# Recognition of a WGR domain-containing protein by an antibody Fv

The starting design was an antibody Fv that lay across a strand, a loop and a helix of its target, a WGR domain-containing protein from Micromonosporaceae.

Target: MGRVEHWFNRSYRAGRRDVYLLRTPTGWQVVGREGGSGGREVTYYFDDEAEARRMVQAMKDAVPAHLGNWALMPQPPGR

Starting design: VH: EVQLLESGGGLVQPGGSLRLSCAASGFSVSSYSISWVRQAPGKGLEWVSAIRGSGGSTYYADSVKGRFTISRDNSKNTLYLQMNSLRAEDTAVYYCAKGSFGLDYWGQGTLVTVSS VL: DIQMTQSPSSLSASVGDRVTITCRASQSIGFLLNWYQQKPGKAPKLLIYAASKLESGVPSRFSGSGSGTDFTLTISSLQPEDFATYYCQQFYNQFTLTFGQGTKVEIK

Predicted complex (target, then binder):
């Protein structure tokens, strides 16, 4: 399982949102996190990259407008 | 072009069994989630069962657990719904539908009637 | 299970009317709600996914809104081909889907 993309909404504490796109041996996962490290996470599973990317965009679009300043983050070291 | 074609519907007595088929074309049944959704005459849609593409995990609505079994034959690119211990409330048009996020491709449906 | 309740069960409207249909979930489902259209004798058709996003080929007179427990499908100017039954469906539980009971839109 490998992280393909990481989006961060450039907000802090309770306003922080992160969206991850992961490739797995069996397909794709999308993880949404609210509130940064230790925050609430949800994970969704897809067989198809296109459907997974629909979810990534839907999570990004679902935040209030003032929280929608998304940036694509660099890959973490060691990947 | 994605297409789904259900077959195997018919008249069956309560307590009987029936196997539905869903022939797929334009995609591999081994690679995508596919659901069975039913609709009783004059009623709404009820999700029944699904099989995941990779790994082949299966899921069932509580109303059919223990009686229905979803499966697939990858060499024939076909899904099946084995329906046992049928009841009158299982009378419905049965659709197969492809999708994970939303069910974006549907077959035409096959009618199952459970009646004495 | 997550119960989905639609309102109204049916409505009568004229071509050109603005039509609003609601769907309420028994628990918060975030934005994870889809809308389907079904015409008599036909399979359902996906209209809206993720509460507000139009499926490809769906006319722009259809729109969806809401989050959490309360969702709305709106048809801004009803056309003759829009007389159908509409269903909401939650995707919050990816492994056990549920549909609303449906809303029938009939010609007045």
């Amino acid at each position: 399982m490998g992280r393909v993309e990481h989006w961060f909404n450039r907000s802090y504490r309770a306003g922080r949102r992160d969206v991850y796109l992961l490739r797995t041996p069996t397909g794709w996962q999308v993880v949404g996190r609210e509130g940064g490290s230790g925050g609430r996470e949800v994970t969704y599973y897809f067989d198809d990259e296109a459907e997974a990317r629909r979810m990534v965009q839907a999570m990004k679009d679902a935040v209030p407008a003032h929280l929608g300043n998304w940036a694509l983050m660099p890959q973490p070291p060691g990947r | 072009e994605v297409q789904l074609l259900e077959s195997g519907g018919g008249l069956v007595q309560p307590g009987g069994s029936l196997r539905l088929s869903c022939a797929a074309s334009g995609f591999s049944v081994s690679s995508y989630s596919i659901s069975w959704v039913r609709q009783a005459p004059g009623k709404g849609l009820e999700w029944v069962s699904a099989i995941r593409g990779s790994g082949g995990s299966t899921y069932y609505a509580d109303s059919v657990k223990g009686r229905f079994t979803i499966s697939r034959d990858n060499s024939k690119n076909t899904l099946y719904l084995q329906m046992n211990s049928l009841r009158a409330e299982d009378t419905a048009v049965y659709y197969c539908a492809k999708g994970s996020f939303g069910l974006d491709y549907w077959g035409q449906g096959t009618l199952v009637t459970v009646s004495s | 299970d997550i119960q989905m309740t639609q309102s109204p069960s049916s409505l009568s409207a004229s071509v050109g009317d603005r039509v609003t249909i609601t769907c309420r979930a028994s628990q918060s489902i975030g934005f994870l709600l889809n809308w389907y259209q079904q015409k008599p004798g036909k399979a359902p058709k996906l209209l809206i996914y993720a509460a507000s996003k139009l499926e490809s080929g769906v006319p722009s007179r259809f729109s969806g809104s809401g989050s959490g427990t309360d969702f709305t499908l709106t048809i801004s100017s009803l056309q003759p081909e829009d007389f159908a039954t509409y269903y909401c469906q939650q995707f919050y539980n990816q492994f056990t889907l549920t549909f609303g009971q449906g809303t029938k839109v009939e010609i007045k």

Binder residues carry the prefix H: (heavy chain) or L: (light chain), and target residues carry none. Numbering is sequential along each chain. All structures and effects were computed, and none was measured by experiment.

The heavy chain met the target's loops at T26, D47 and D48, while its CDR-H3 reached strand residue F46 and helix residues E51, R54 and M55. The light chain covered Y44 and Y45 on the strand and followed the helix to A62, forming salt bridges with R54 and D61.

## L to M at position L:32

This replacement left predicted binding about the same, and it was not kept. In CDR-L1, methionine rested against Y44 and M55 as leucine had, although H:F101 lost its backbone hydrogen bond to E51. Either flexible or branched hydrophobic bulk seemed acceptable here.

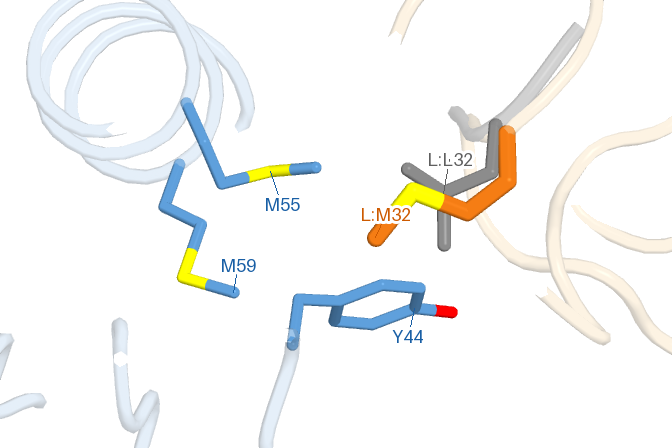
L to M at position L:32 beside Y44, M55 and M59, with the old side chain gray, the new one orange and target residues blue. Each close-up shows one of several predicted models, with close polar atoms joined by dashes; the text follows the consensus of the predictions, so the two can differ.

## F to L at position H:101

With leucine at this CDR-H3 position, predicted binding went up, and the variant became the best design so far. Phenylalanine had touched F46, R54 and M55. Leucine gave up M55 but retained the others, along with the backbone hydrogen bond to E51. A smaller side chain may have fitted more comfortably between strand and helix, though the contacts alone did not explain the gain.

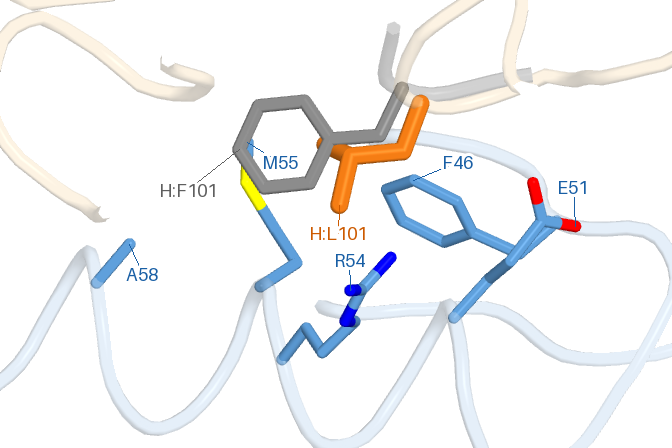
F to L at position H:101 among F46, E51, R54, M55 and A58.

## Y to L at position H:32 and F to Y at position L:95

The pair brought no real change in predicted binding and was set aside. In CDR-H1, tyrosine had lain against D47 and D48, whereas leucine reached only D48. In CDR-L3, the new tyrosine did not maintain phenylalanine's contact with Y45. Neither lost contact appeared essential, unless the replacements offset each other.

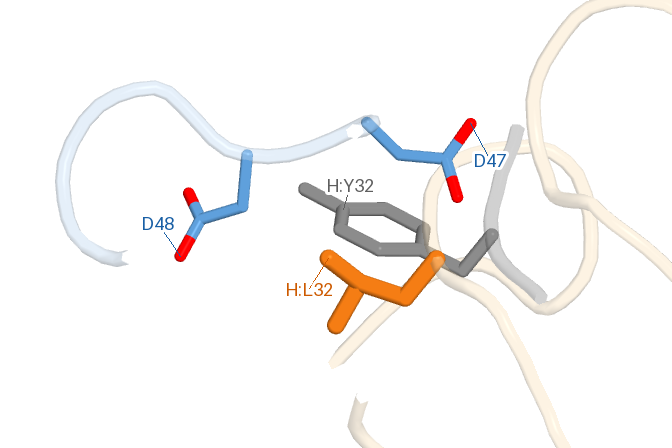
Y to L at position H:32 near D47 and D48.

## S to F at position H:100

Here predicted binding got far worse, and the replacement was dropped. This CDR-H3 serine had sat against F46, hydrogen-bonding to the D47 backbone and, through both side chain and backbone, to E51. With phenylalanine, the complex could not be modelled reliably. The ring probably overfilled a tight polar site, and it had no hydroxyl to offer.

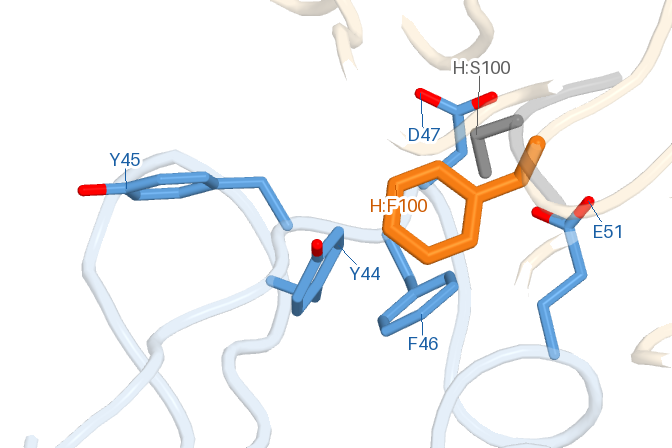
S to F at position H:100, laid onto the earlier design's pose beside F46, D47 and E51.

## Y to F at position H:32 and F to D at position L:91

This variant was predicted to bind far worse than the best design so far and was discarded. H:F32 retained D48 but lost D47. In CDR-L3, L:F91 had only grazed Y44 and M55, and aspartate found no lasting partner.

The disturbance spread: H:L101 exchanged F46 for M55, and the backbone hydrogen bonds from H:L101 to E51 and L:Y92 to Y44 disappeared, although H:R52 gained a salt bridge with D47. Charge in hydrophobic surroundings was a plausible cause, but this pair could not establish it.

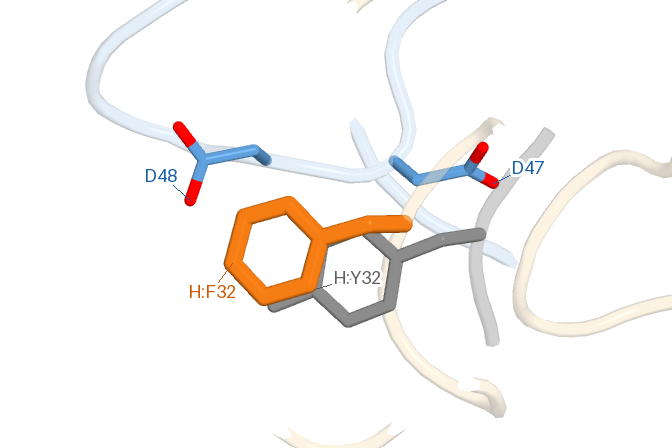
Y to F at position H:32 near D47 and D48.

## S to R at position H:54

Arginine raised predicted affinity above that of the best design so far and was carried forward. In CDR-H2, serine had touched T26 and hydrogen-bonded to its backbone, and arginine retained only the packing. Its positive charge may have suited the acidic surface around D47, but no salt bridge from it appeared, so the reason remained uncertain.

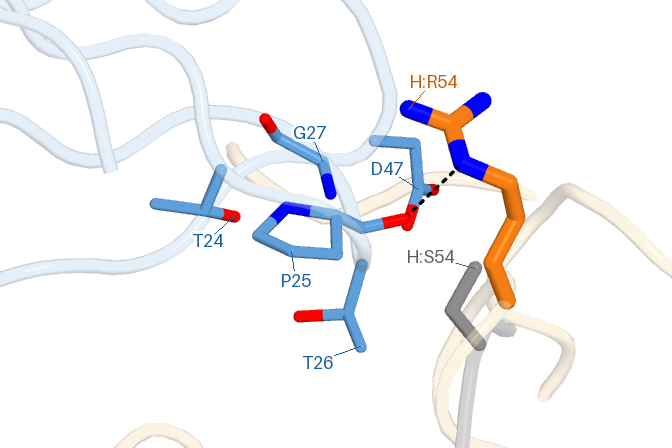
S to R at position H:54 beside P25, T26 and D47.

## G to A at position H:55 and K to Y at position L:53

Together these replacements increased predicted binding, and both entered the best design so far. In CDR-H2, alanine's methyl group turned a glancing contact with T26 into steady packing. In CDR-L2, tyrosine stayed against A58 and formed a hydrogen bond to D61 in place of lysine's salt bridge. Both plausibly improved the surface fit, but their contributions could not be separated.

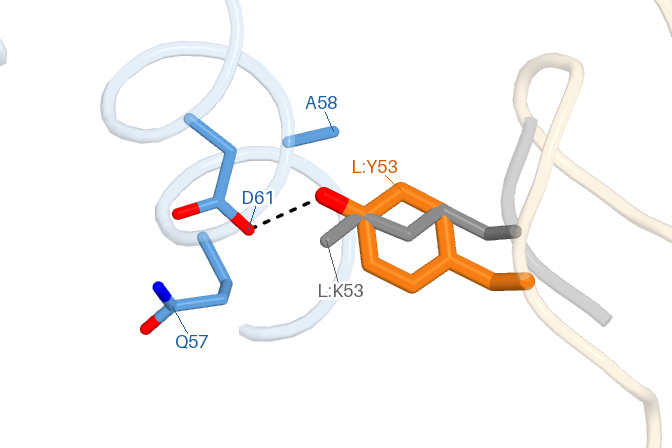
K to Y at position L:53 beside Q57, A58 and D61.

## Y to F at position L:53

When the hydroxyl was removed, predicted binding stayed put, and tyrosine was retained. Phenylalanine lost the hydrogen bond to D61 but lay along Q57, A58 and D61. A ring against the helix apparently served about equally well with or without that bond.

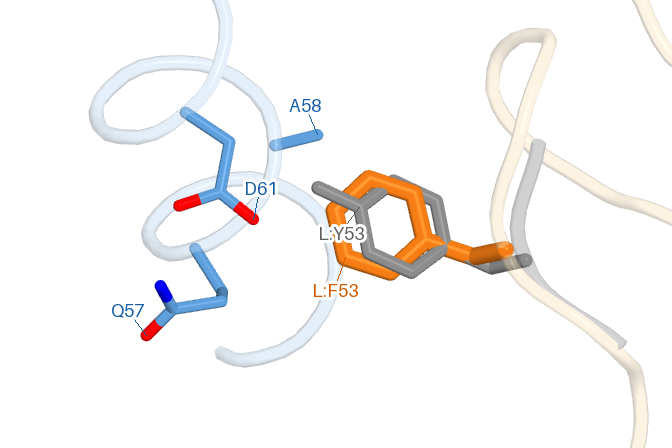
Y to F at position L:53 beside Q57, A58 and D61.

## R to K at position H:52 and A to S at position H:55

This CDR-H2 pair was computed to be level with the best design so far and was not adopted. Lysine failed to hold arginine's contact with Y45, while serine touched T26 as alanine had. The result suggested that the Y45 contact was dispensable and that either small residue could sit beside T26.

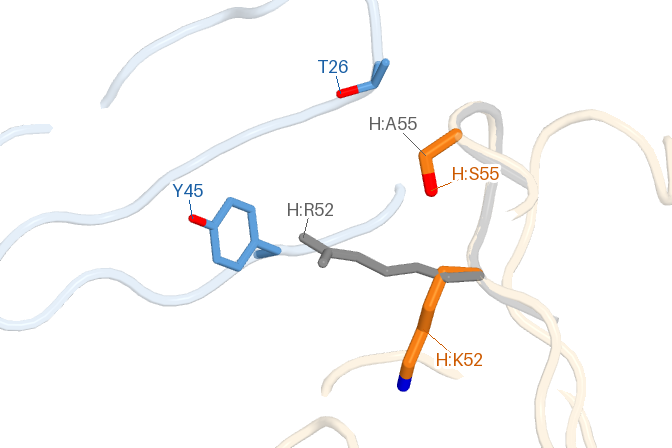
R to K at position H:52 and A to S at position H:55, with Y45 and T26.

## G to D at position H:99

With this replacement, predicted binding became far worse, so glycine stayed. At the base of CDR-H3 it had brushed D47 and E51, and aspartate brushed only E51. More tellingly, neighboring H:S100 lost its packing with F46 and D47 and its hydrogen bond to the D47 backbone. New contacts from H:Y32 to D48, and from H:L101 and L:F91 to M55, did not compensate. Added bulk and negative charge near acidic residues probably displaced the loop.

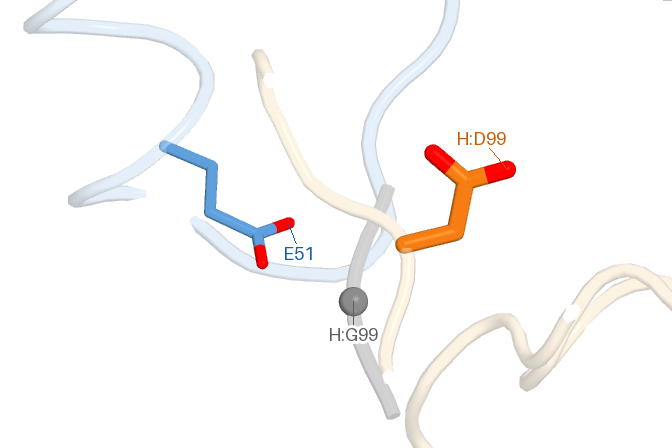
G to D at position H:99 near E51.

## Y to K at position H:32

The lysine variant was predicted to bind about as well as the best design so far and was not kept. A salt bridge with D48 replaced tyrosine's packing against D47 and D48. The charges were complementary, but the cost of stripping water from them may have cancelled the benefit.

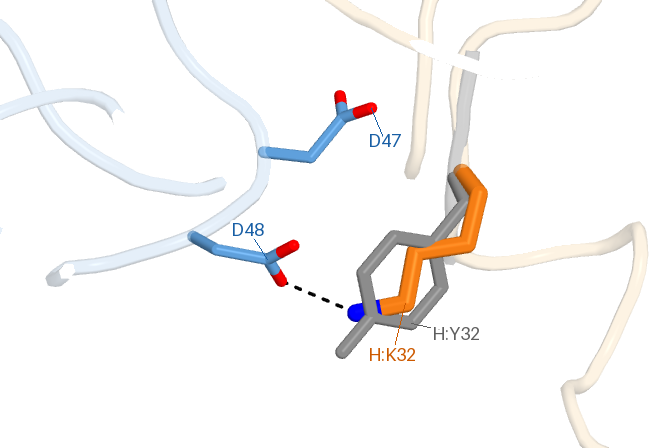
Y to K at position H:32 near D47 and D48.

## F to Y at position L:31 and F to L at position L:95

This pair lowered predicted affinity and was rejected. In CDR-L1, tyrosine covered the same helix residues as phenylalanine: M55, A58, M59 and A62. L:L95 lost hold of Y45. A hydroxyl may have suited the nonpolar helix patch poorly, especially since L:95 had earlier lost Y45 without evident cost, but neither replacement was tested alone.

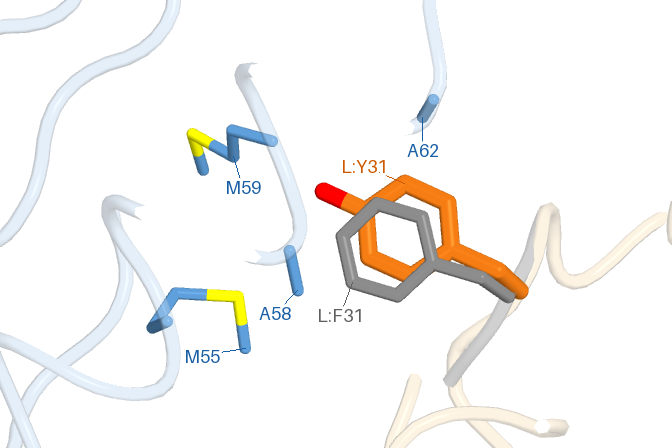
F to Y at position L:31 against M55, A58, M59 and A62.

## Y to F at position H:32

On its own, this replacement made little difference to predicted binding, and tyrosine remained. Phenylalanine preserved the contacts with D47 and D48, so the hydroxyl seemed unnecessary. Although the background had since changed, this pointed to F to D at position L:91 as the likely source of the earlier pair's large loss.

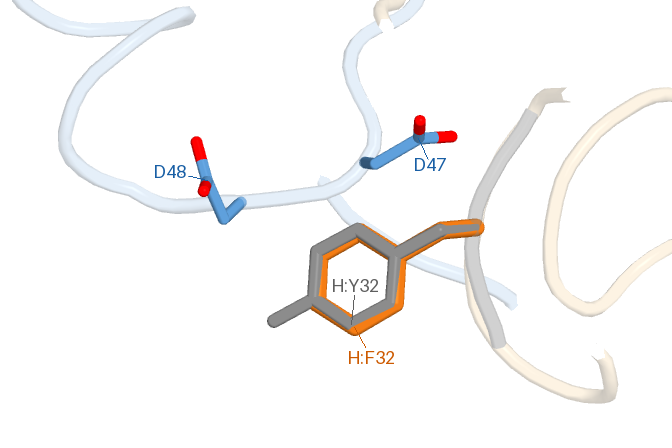
Y to F at position H:32, made alone, beside D47 and D48.

## F to G at position L:31

Without this side chain, predicted binding went down, and the variant was dropped. Glycine made no sustained contact with M55, A58, M59 or A62, and new packing between L:F91 and M55 did not make up for it. Covering this hydrophobic patch appeared to matter.

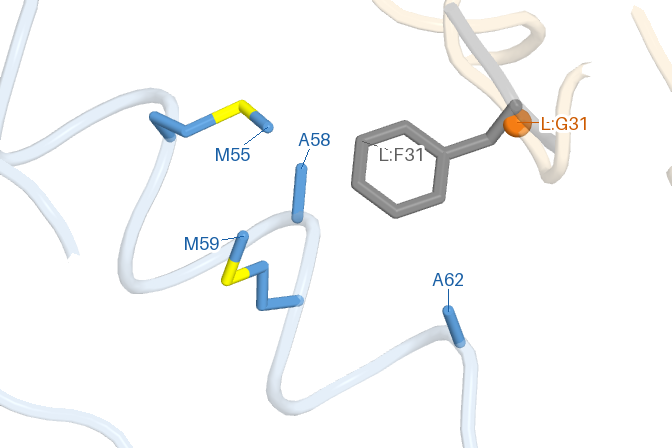
F to G at position L:31 beside M55, A58, M59 and A62.

## S to D at position H:100

Aspartate caused a large predicted regression from the best design so far and was not kept. It preserved serine's packing with F46 and D47 and the hydrogen bond to the D47 backbone, and L:F91 gained contact with M55. However, the hydrogen bonds to E51 vanished, and the new carboxylate sat close to both D47 and E51. Together with the phenylalanine result, this suggested a site needing a small, neutral hydrogen-bond donor.

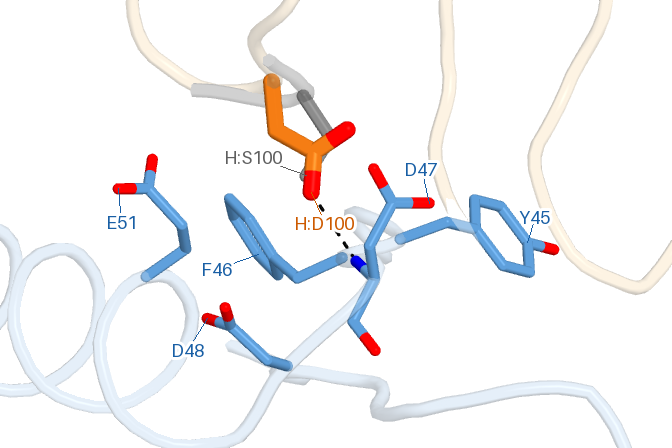
S to D at position H:100 among F46, D47, D48 and E51.

## G to D at position H:102

Predicted binding got worse with this CDR-H3 replacement, and glycine was retained. Glycine had only skimmed E51. Aspartate formed a salt bridge with the target's R54 but also brought like charge near E51, while H:L101 lost its packing and backbone hydrogen bond there. H:S100 traded packing with D47 for a hydrogen bond, and H:R52 and L:F91 gained contacts. Disruption around E51 seemingly outweighed these gains.

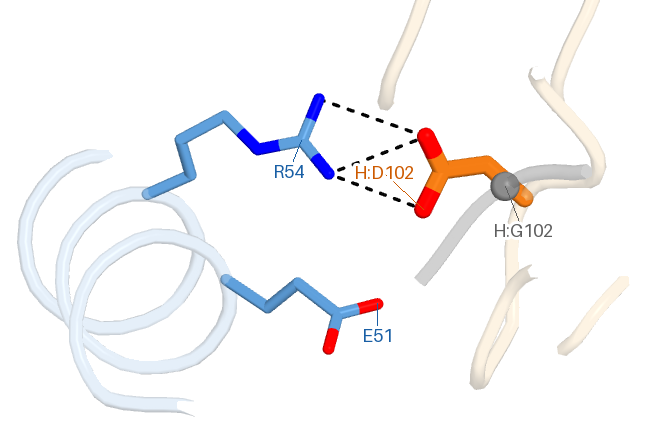
G to D at position H:102 near E51 and R54.

## What the target wanted from a binder

The best design overall combined F to L at position H:101, S to R at position H:54, G to A at position H:55 and K to Y at position L:53. It was predicted to bind far better than the starting design, with a confidently modelled interface.

Final design: VH: EVQLLESGGGLVQPGGSLRLSCAASGFSVSSYSISWVRQAPGKGLEWVSAIRGRAGSTYYADSVKGRFTISRDNSKNTLYLQMNSLRAEDTAVYYCAKGSLGLDYWGQGTLVTVSS VL: DIQMTQSPSSLSASVGDRVTITCRASQSIGFLLNWYQQKPGKAPKLLIYAASYLESGVPSRFSGSGSGTDFTLTISSLQPEDFATYYCQQFYNQFTLTFGQGTKVEIK

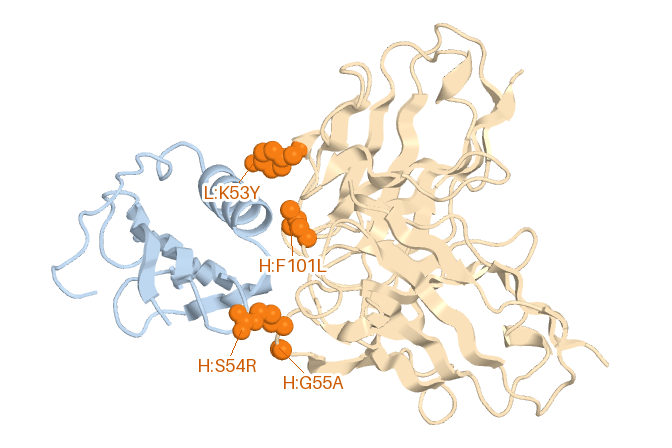
The final complex, with the target pale blue, the binder pale orange and side chains that differ from the start as orange spheres.

The predictions favored a compact, uncharged CDR-H3 tip against F46, D47 and E51: glycine at H:99 and H:102, a hydrogen-bonding serine at H:100, and leucine over phenylalanine at H:101. Beside T26, they favored arginine at H:54 and accepted alanine or serine at H:55. In the light chain, they favored phenylalanine at L:31 over the nonpolar helix patch, a hydrophobic residue at L:32 and probably L:91, and an aromatic ring at L:53, though that ring's benefit was never isolated. H:32 tolerated varied side chains.

Bonds from H:S33 to D47, L:E55 to R54, L:Y92 to Y44 and L:Q94 to Y45 also featured in the final model, but those positions went untested. The predictions disfavored bulk at H:100, uncovering the helix at L:31, and new negative charge near D47 and E51, even when it brought a salt bridge.